# Antibody Fv changes against an EthD domain-containing protein

Target, an EthD domain-containing protein: MIKVVTLLFKKPGLSKDEFRDYYENHHCQLGEKYLAPHALRYVRRYPILAGDGADDPEFDVMMEVWFENYHAMESAMGEMTTETAQAELSEDEEKLFDRDRTQSFIVDECESDLDVAEAQRDQEEL

Starting Fv, numbered sequentially along each chain: VH: QVQLVESGGGVVRPGRSLRLSCAASGFTLSDYNMNWVRQAPGKGLEWVAYIYIDPNKKYYRDSVKGRFTISRDDSKNTLYLQMNSLRTEDTAVYYCARDLDFDYDNRDSEEGKPVWGLGTTVTVSS VL: DIVMTQSPLSLSVTPGEPASISCRSSQSVESYLKLNFLDWYLQKPGHSPQLLIYLASIRLSGVPDRFSGSGSGTEYTLKISRVEAEDVGVYYCMQVLKFPYTFGQGTKLEIK

The predicted pose of the binder on its target:
């Protein structure tokens, strides 16, 4: 499984509510249209800041897309290069995102097996 | 242990046909997207054709469309390039290549890495 | 077609010194997910091409860490921090975003 994480920033002048409303009610449908044949999961994660800090968040939304393998990701990206797909996607992206700040990466995920960890703890003496 | 071996090259006159074969060993060819890439004497690399895991999805460079056909025989674990109406410009070493493909679990393994054959030489001359 | 233009077309480098190769594309090779579908290959004399870097900046496992890739959009760079004798050959960038896939012209690296 390949997991792509993208950190997205709202366009200056949008409120957080305007950004989220447009993304969830309009833009994600374009993403769904082009990603659905290839992706196993398509998720948007909006930070909820804890505390009363004055600092802006490092990003406005973290997008995750999961693919079975590298080939599936490559196929999805290639199919989105059509003139029609680019026209639709670029128009919406210009409304929503500060594209210069966008960061994307493939993650190297390390997952603990909590069932094994719990079993090992249960074997320990008090 | 993972290997691609091209064969079927030779010297032919313009307008003739050749069929190149690429025998895969140590892996299942139908689990990967595959390329043909060529290199004319003293020149750079030139991508020729691509076949997806779905064998009905095929792509070609414009100069070979209608003349060349990429295909594979899963029962023989072999990739083919049928080259019809050959031209002097088709003179090259032809490589078959297994694309990079990995998931999270095999990213650093040999199964995820690209594989290239040693090439077979096609000479088209009058 | 996306034209890939490499510079320089040849380099002569003293062993232990750095080298830098640039690759420019006629169109962006950045995907919808903002990954750059740009590969770097080395073809050693008498050998088949070998992949060094994929997605512009990720080293294939087993490639020495003296190789690094960077760039985005239409401009990409391969750097070798300390050139060794085994690095001799022709370096190619390749875009793998949009068919037809296309290579740069190649950059021949030689030792002084």
């Amino acid at each position: 499984m390949i997991k792509v994480v993208t950190l997205l920033f709202k366009k200056p002048g949008l409120s957080k509510d305007e950004f989220r409303d447009y993304y969830e009610n309009h833009h994600c449908q374009l993403g769904e249209k082009y990603l659905a044949p290839h992706a196993l999961r398509y998720v948007r994660r909006y930070p909820i800041l804890a505390g009363d800090g004055a600092d802006d968040p490092e990003f406005d939304v973290m997008m995750e897309v999961w693919f079975e393998n590298y080939h599936a990701m490559e196929s999805a990206m290639g199919e989105m290069t059509t003139e029609t797909a680019q026209a639709e996607l670029s128009e919406d992206e210009e409304k929503l995102f500060d594209r210069d700040r966008t960061q994307s990466f493939i993650v190297d995920e390390c997952e603990s097996d909590l069932d094994v960890a719990e079993a090992q703890r249960d074997q320990e003496e008090l | 242990q993972v290997q691609l071996v091209e064969s079927g090259g030779g010297v032919v006159r313009p307008g003739r046909s050749l069929r190149l074969s690429c025998a895969a060993s140590g892996f299942t060819l139908s689990d990967y997207n595959m390329n043909w890439v060529r290199q004319a004497p003293g020149k750079g690399l030139e991508w020729v054709a691509y076949i997806y895991i779905d064998p009905n999805k095929k792509y070609y460079r414009d100069s070979v469309k209608g003349r060349f056909t990429i295909s594979r025989d899963d029962s023989k674990n072999t990739l083919y390039l049928q080259m019809n109406s050959l031209r002097t410009e088709d003179t090259a070493v032809y490589y078959c290549a297994r694309d990079l493909d990995f998931d999270y679990d095999n990213r650093d393994s040999e199964e995820g890495k690209p594989v290239w054959g040693l090439g077979t030489t096609v000479t088209v001359s009058s | 077609d996306i034209v890939m233009t490499q510079s320089p077309l040849s380099l002569s480098v003293t062993p232990g010194e750095p080298a830098s190769i640039s690759c420019r594309s006629s169109q962006s090779v950045e995907s919808y997910l903002k990954l750059n579908f740009l590969d770097w290959y080395l073809q050693k004399p008498g050998h088949s091409p070998q992949l060094l870097i994929y997605l512009a900046s990720i080293r294939l496992s087993g490639v020495p860490d003296r190789f690094s890739g960077s760039g985005s959009g239409t401009e990409y760079t391969l750097k070798i921090s300390r050139v060794e004798a085994e690095d001799v050959g022709v370096y190619y960038c390749m875009q793998v975003l949009k068919f037809p896939y296309t290579f740069g012209q190649g950059t021949k690296l030689e030792i002084k």

All structures were computer models, and effects on binding were predicted from them rather than measured.

## The VH loops and VL position 32

The first mutant combined VH Tyr104Ile, VL Tyr32Met and VL Phe37Leu, and was predicted to bind more weakly than the starting design, which remained the baseline. VL Met32 still touched target Met80 and Leu89 but lacked the tyrosine's hydrogen bond to His27 and contact with Glu93. VL Leu37 no longer reached target Met73 or Glu74, and VH Ile104 lost a hydrogen bond to the target Glu109 backbone. Any of these losses could have contributed.

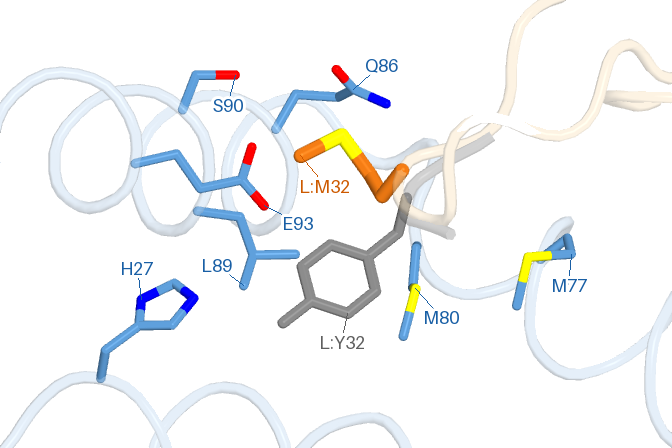
VL Tyr32Met, with the old side chain gray, the new one orange and target residues including His27, Met80 and Glu93 blue. Each close-up shows one of several predicted models, with close polar atoms joined by dashes; the text goes by what most predictions agree on, which may be fewer bonds.

With VH Tyr52Arg and VH Asp101Asn, predicted affinity rose, and the pair entered the baseline. VH Tyr52 had only grazed target Ser75, whereas arginine hydrogen-bonded to it and formed a salt bridge with Glu79. VH Asn101 preserved the aspartate's hydrogen bonds to target Tyr70 and His71, and VH Asn33 gained one to His71. The longer, positive arginine plausibly suited this polar patch, though neither change was tested alone.

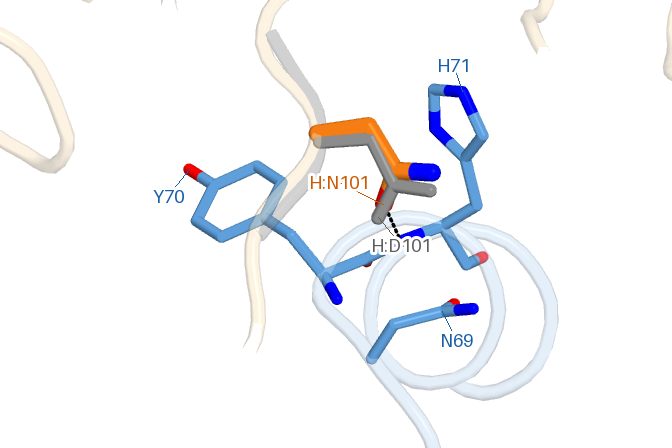
VH Asp101Asn beside target Asn69, Tyr70 and His71.

VH Asn33Thr with VL Tyr32Pro was far inferior by the score and was dropped. No reliable binding arrangement emerged. The original residues had hydrogen-bonded to target His71 and His27, respectively. Losing those bonds, or constraining the loop with proline, may have been responsible.

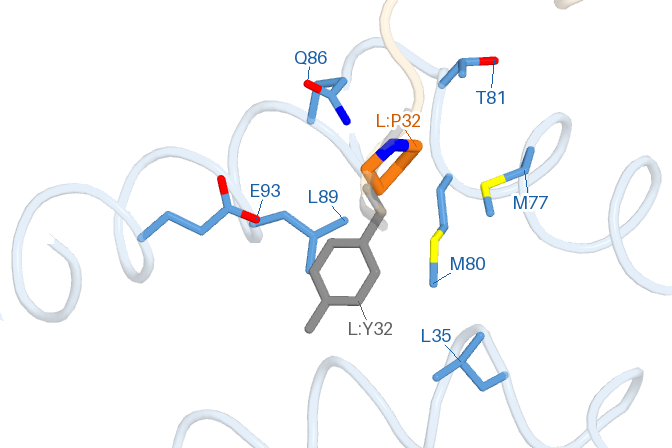
VL Tyr32Pro near target Met77, Met80, Leu89 and Glu93.

VH Phe102Met alone made predicted affinity fall sharply and was rejected. Again, the complex could not be modelled with confidence. The phenylalanine had rested against target Ile2 and Tyr70 while its backbone hydrogen-bonded to that of Tyr70. A flexible methionine probably could not hold the loop there as the flat ring had.

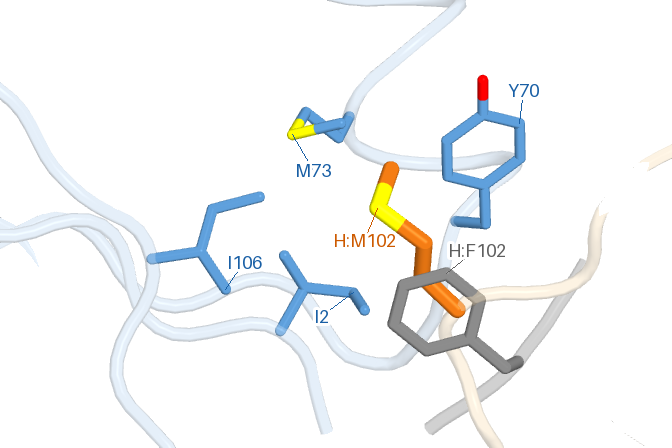
VH Phe102Met among target Ile2, Tyr70, Met73 and Ile106.

The VH Asp99His mutant was predicted to bind more tightly and became the baseline. Aspartate had placed a negative charge near target Glu74. Histidine made only marginal contacts, but VH Asn33 and VH Tyr50 now hydrogen-bonded to that glutamate. The benefit likely came from relieving repulsion and letting neighbours engage, despite some lost VL packing.

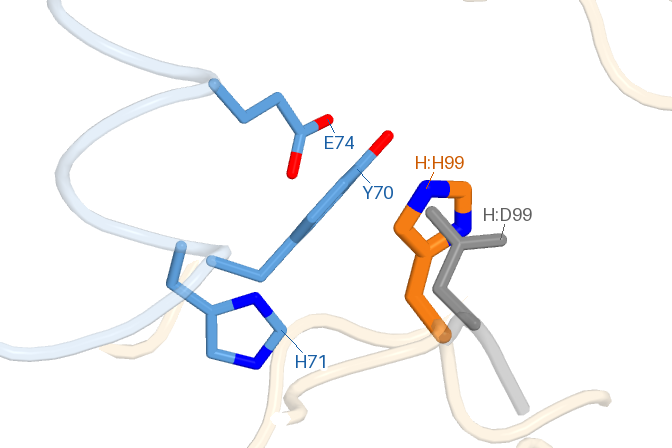
VH Asp99His with target Tyr70, His71 and Glu74.

## Around CDR-L3 and CDR-L1

Pairing VH Ile53Thr with VL Lys98Gln left predicted affinity about the same, so neither was kept. The smaller threonine gave up most of the isoleucine's contact with target His71, while glutamine lay against target Thr81 as lysine had.

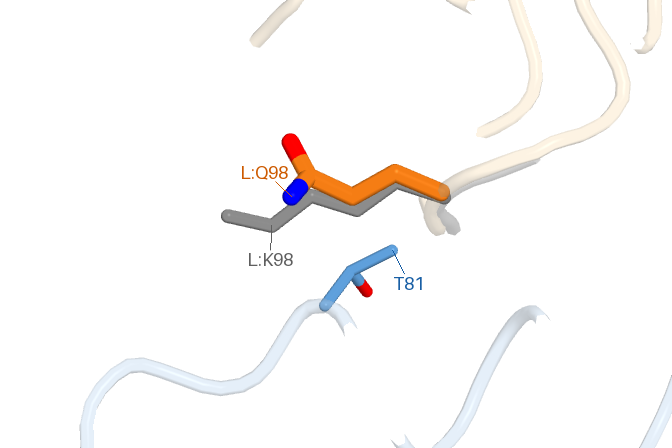
VL Lys98Gln next to target Thr81.

On its own, VL Lys98Gln was also level with the baseline, which stayed in place. Contact with target Thr81 persisted, suggesting that it needed no positive charge. A salt bridge from VH Arg52 to target Glu79 reappeared without evident benefit.

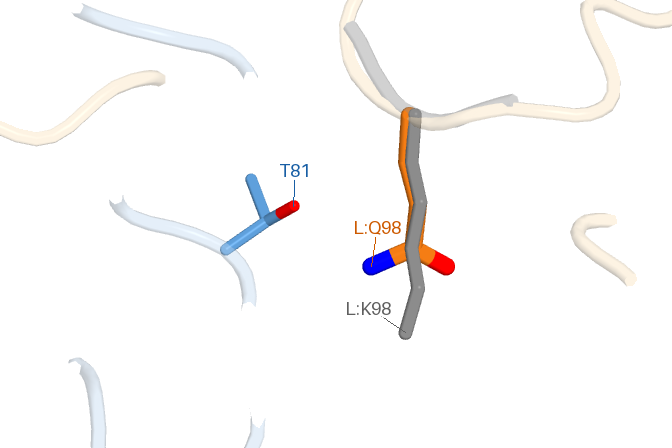
The single change VL Lys98Gln and target Thr81.

VL Glu30Gln made no appreciable difference to predicted binding and was not retained. The glutamate had only brushed target Arg99, and glutamine found no consistent partner. VL Lys34 also lost its hydrogen bond to the target Arg99 backbone, apparently at little cost.

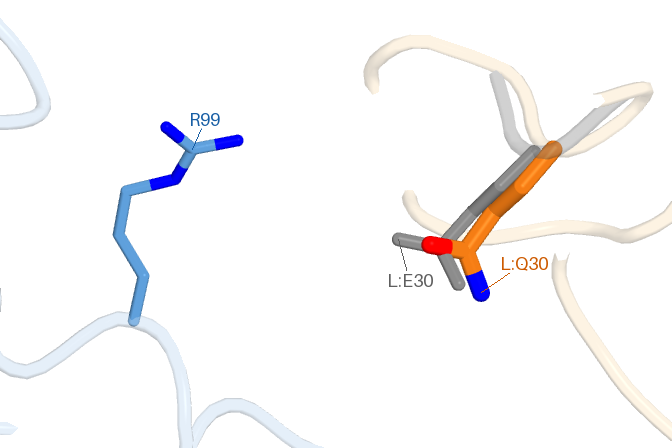
VL Glu30Gln near target Arg99.

When VL Glu30Gln, VL Lys34Gly and VL Lys98Gln were combined, predicted affinity rose, and all three were carried forward. Glycine gave up the lysine's bond to target Arg99 and most of its contact with Thr102. However, VL Tyr32 and VL Leu33 gained backbone hydrogen bonds to target Arg99 and Thr6, respectively, and the tyrosine traded packing against target Leu89 and Glu93 for His27. Since each glutamine had been neutral alone, glycine probably made the difference by letting the loop resettle, although it may have needed their help.

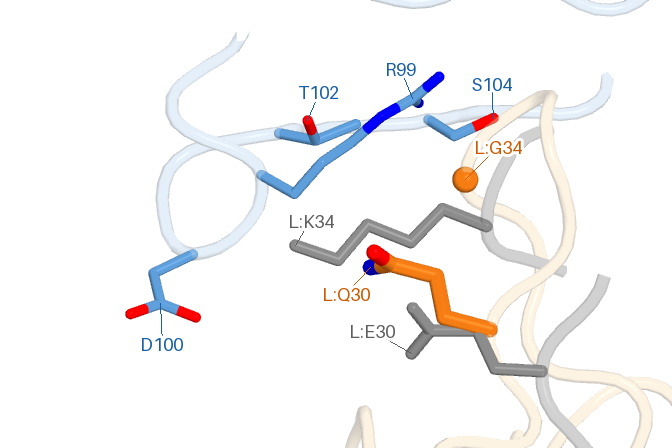
VL Lys34Gly and VL Glu30Gln with target Arg99, Asp100, Thr102 and Ser104.

A mutant carrying VL Leu33Gln and VL Leu35Tyr was predicted to bind much more weakly and was discarded. VL Leu33 had occupied a hydrophobic pocket formed by target Val4, Met63, Val65, Phe67 and Met77. Glutamine retained only Met77 and lost the backbone bonds to target Thr6 and Ser104. VL Tyr35 added hydrogen bonds along target Ser104 to Ile106. Vacating the pocket seemed the likelier problem, but the bulkier tyrosine could also have displaced the loop.

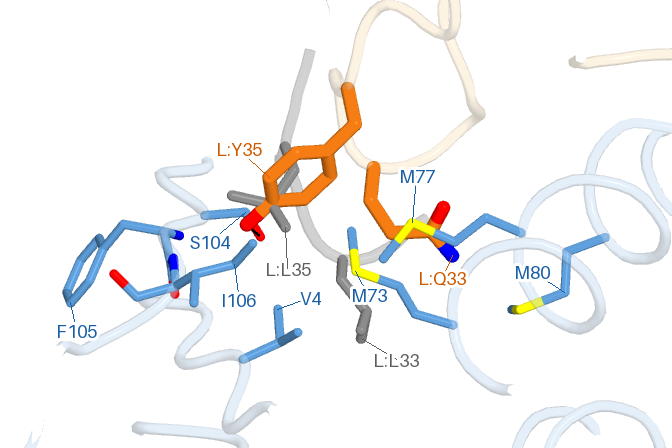
VL Leu35Tyr and VL Leu33Gln amid target residues including Val4, Met77, Ser104 and Ile106.

## Around CDR-H3 and CDR-H2

VH Tyr104Glu scored about even with the baseline and was not adopted. Contact with target Ile106 gave way to contact with Met1, while the bond between the VH 104 and target Met1 backbones survived. That bond required no particular side chain, which may explain the tolerance.

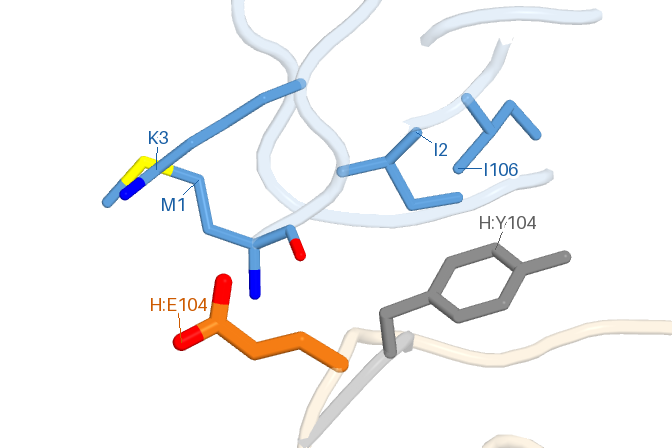
VH Tyr104Glu beside target Met1, Ile2, Lys3 and Ile106.

Together, VH Tyr32Thr, VH Leu100Trp and VH Asn101Arg caused a large fall in predicted affinity, so the baseline held. The threonine touched target His71 and the tryptophan stayed against Tyr70, but arginine lost the asparagine's hydrogen bonds to the backbone of both. VH Phe102 also came away from target Tyr70. Two enlarged neighbours may have crowded this part of CDR-H3, though the individual effects could not be separated.

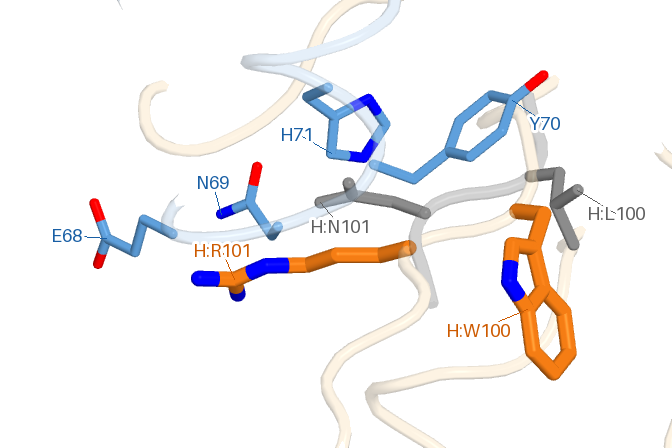
VH Asn101Arg and VH Leu100Trp with target Glu68, Asn69, Tyr70 and His71.

The combination of VH Leu100Val, VH Phe102Leu and VL Leu35Trp was far inferior by the score and was set aside. It yielded no trustworthy complex to inspect. Both original VH residues had leaned on target Tyr70, and VL Leu35 had fitted among target Val4, Met73, Ser104 and Ile106. All the replacements were hydrophobic, which suggested that shape mattered too.

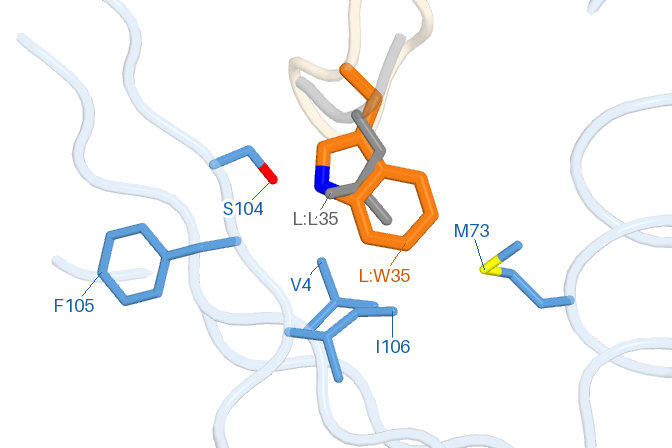
VL Leu35Trp among target Val4, Met73, Ser104, Phe105 and Ile106.

Predicted affinity fell with VH Arg52Gly, so arginine stayed. Removing the side chain eliminated its hydrogen bond and packing with target Ser75. VH Tyr50 and VL Tyr101 also lost their bonds to target Glu74, although VH His99 gained one. The arginine therefore appeared to support the surrounding polar network as well as making its own contacts.

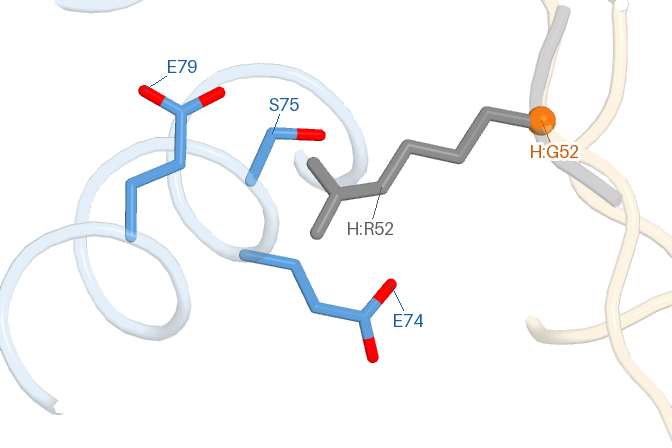
VH Arg52Gly near target Glu74, Ser75 and Glu79.

## The surface around target Tyr70

The mutant with VH Asp103Lys, VL Phe37Arg and VL Leu55Ile was predicted to bind more weakly and was not kept. VL Arg37 gained a salt bridge to target Glu74 and a hydrogen bond to Tyr70, but lost Met73, while VL Ile55 added contact with target Ile106. VH Lys103 lacked the aspartate's bond to the target Met1 backbone, and VH Phe102 slipped off target Ile2 and Tyr70. The new interactions apparently did not offset these losses.

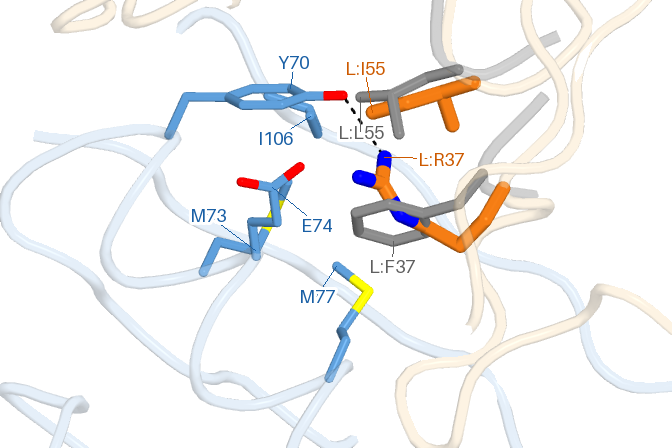
VL Phe37Arg and VL Leu55Ile with target Tyr70, Met73, Glu74, Met77 and Ile106.

VL Leu55Trp left predicted binding essentially unchanged, and leucine was retained. The larger ring kept target Tyr70 and reached Met73 and Ile106, but VL Leu35 lost its own contact with Ile106. The gain and loss may have cancelled.

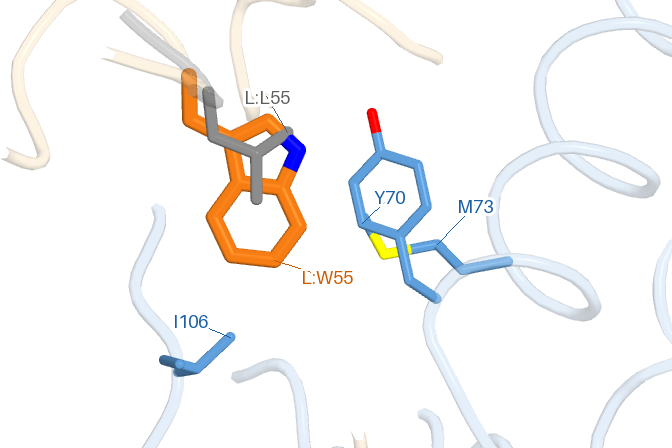
VL Leu55Trp beside target Tyr70, Met73 and Ile106.

## The whole interface

The best design carried VH Tyr52Arg, Asp99His and Asp101Asn, plus VL Glu30Gln, Lys34Gly and Lys98Gln. It was predicted to bind far more tightly than the starting Fv, with a confidently modelled interface.

Its sequence: VH: QVQLVESGGGVVRPGRSLRLSCAASGFTLSDYNMNWVRQAPGKGLEWVAYIRIDPNKKYYRDSVKGRFTISRDDSKNTLYLQMNSLRTEDTAVYYCARHLNFDYDNRDSEEGKPVWGLGTTVTVSS VL: DIVMTQSPLSLSVTPGEPASISCRSSQSVQSYLGLNFLDWYLQKPGHSPQLLIYLASIRLSGVPDRFSGSGSGTEYTLKISRVEAEDVGVYYCMQVLQFPYTFGQGTKLEIK

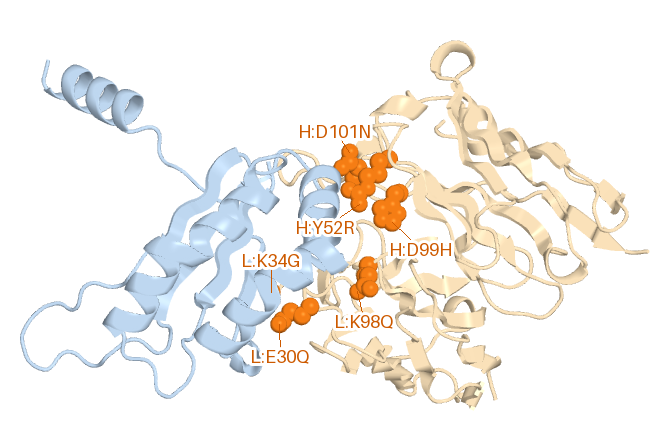
The final complex, with the target pale blue, the binder pale orange and side chains that differ from the start as orange spheres.

The predictions favored two hydrophobic anchors. In VL, Leu33 filled the pocket around target Val4, Val65 and Phe67, flanked by VL Tyr32, Leu35 and Phe37, with glycine at VL 34 probably helping the loop fit. In VH, aromatic Phe102 sat against target Ile2, Tyr70 and Ile106.

Around these anchors, the models favored a short polar residue at VH 101 for the target Tyr70 and His71 backbone, and arginine at VH 52 for target Ser75. Target Glu74 was best met by hydrogen-bond donors, with no negative charge at VH 99. VH 53 and 104 and VL 30, 55 and 98 each tolerated a substitution.

The predictions argued against replacing the VH 102 ring. Less directly, because the changes came in groups, they also argued against removing VL Tyr32, making VL 33 polar, or enlarging VL 35 or VH 100 and 101. Extra hydrogen bonds or a new salt bridge did not rescue predicted affinity in mutants that had lost an anchor's packing.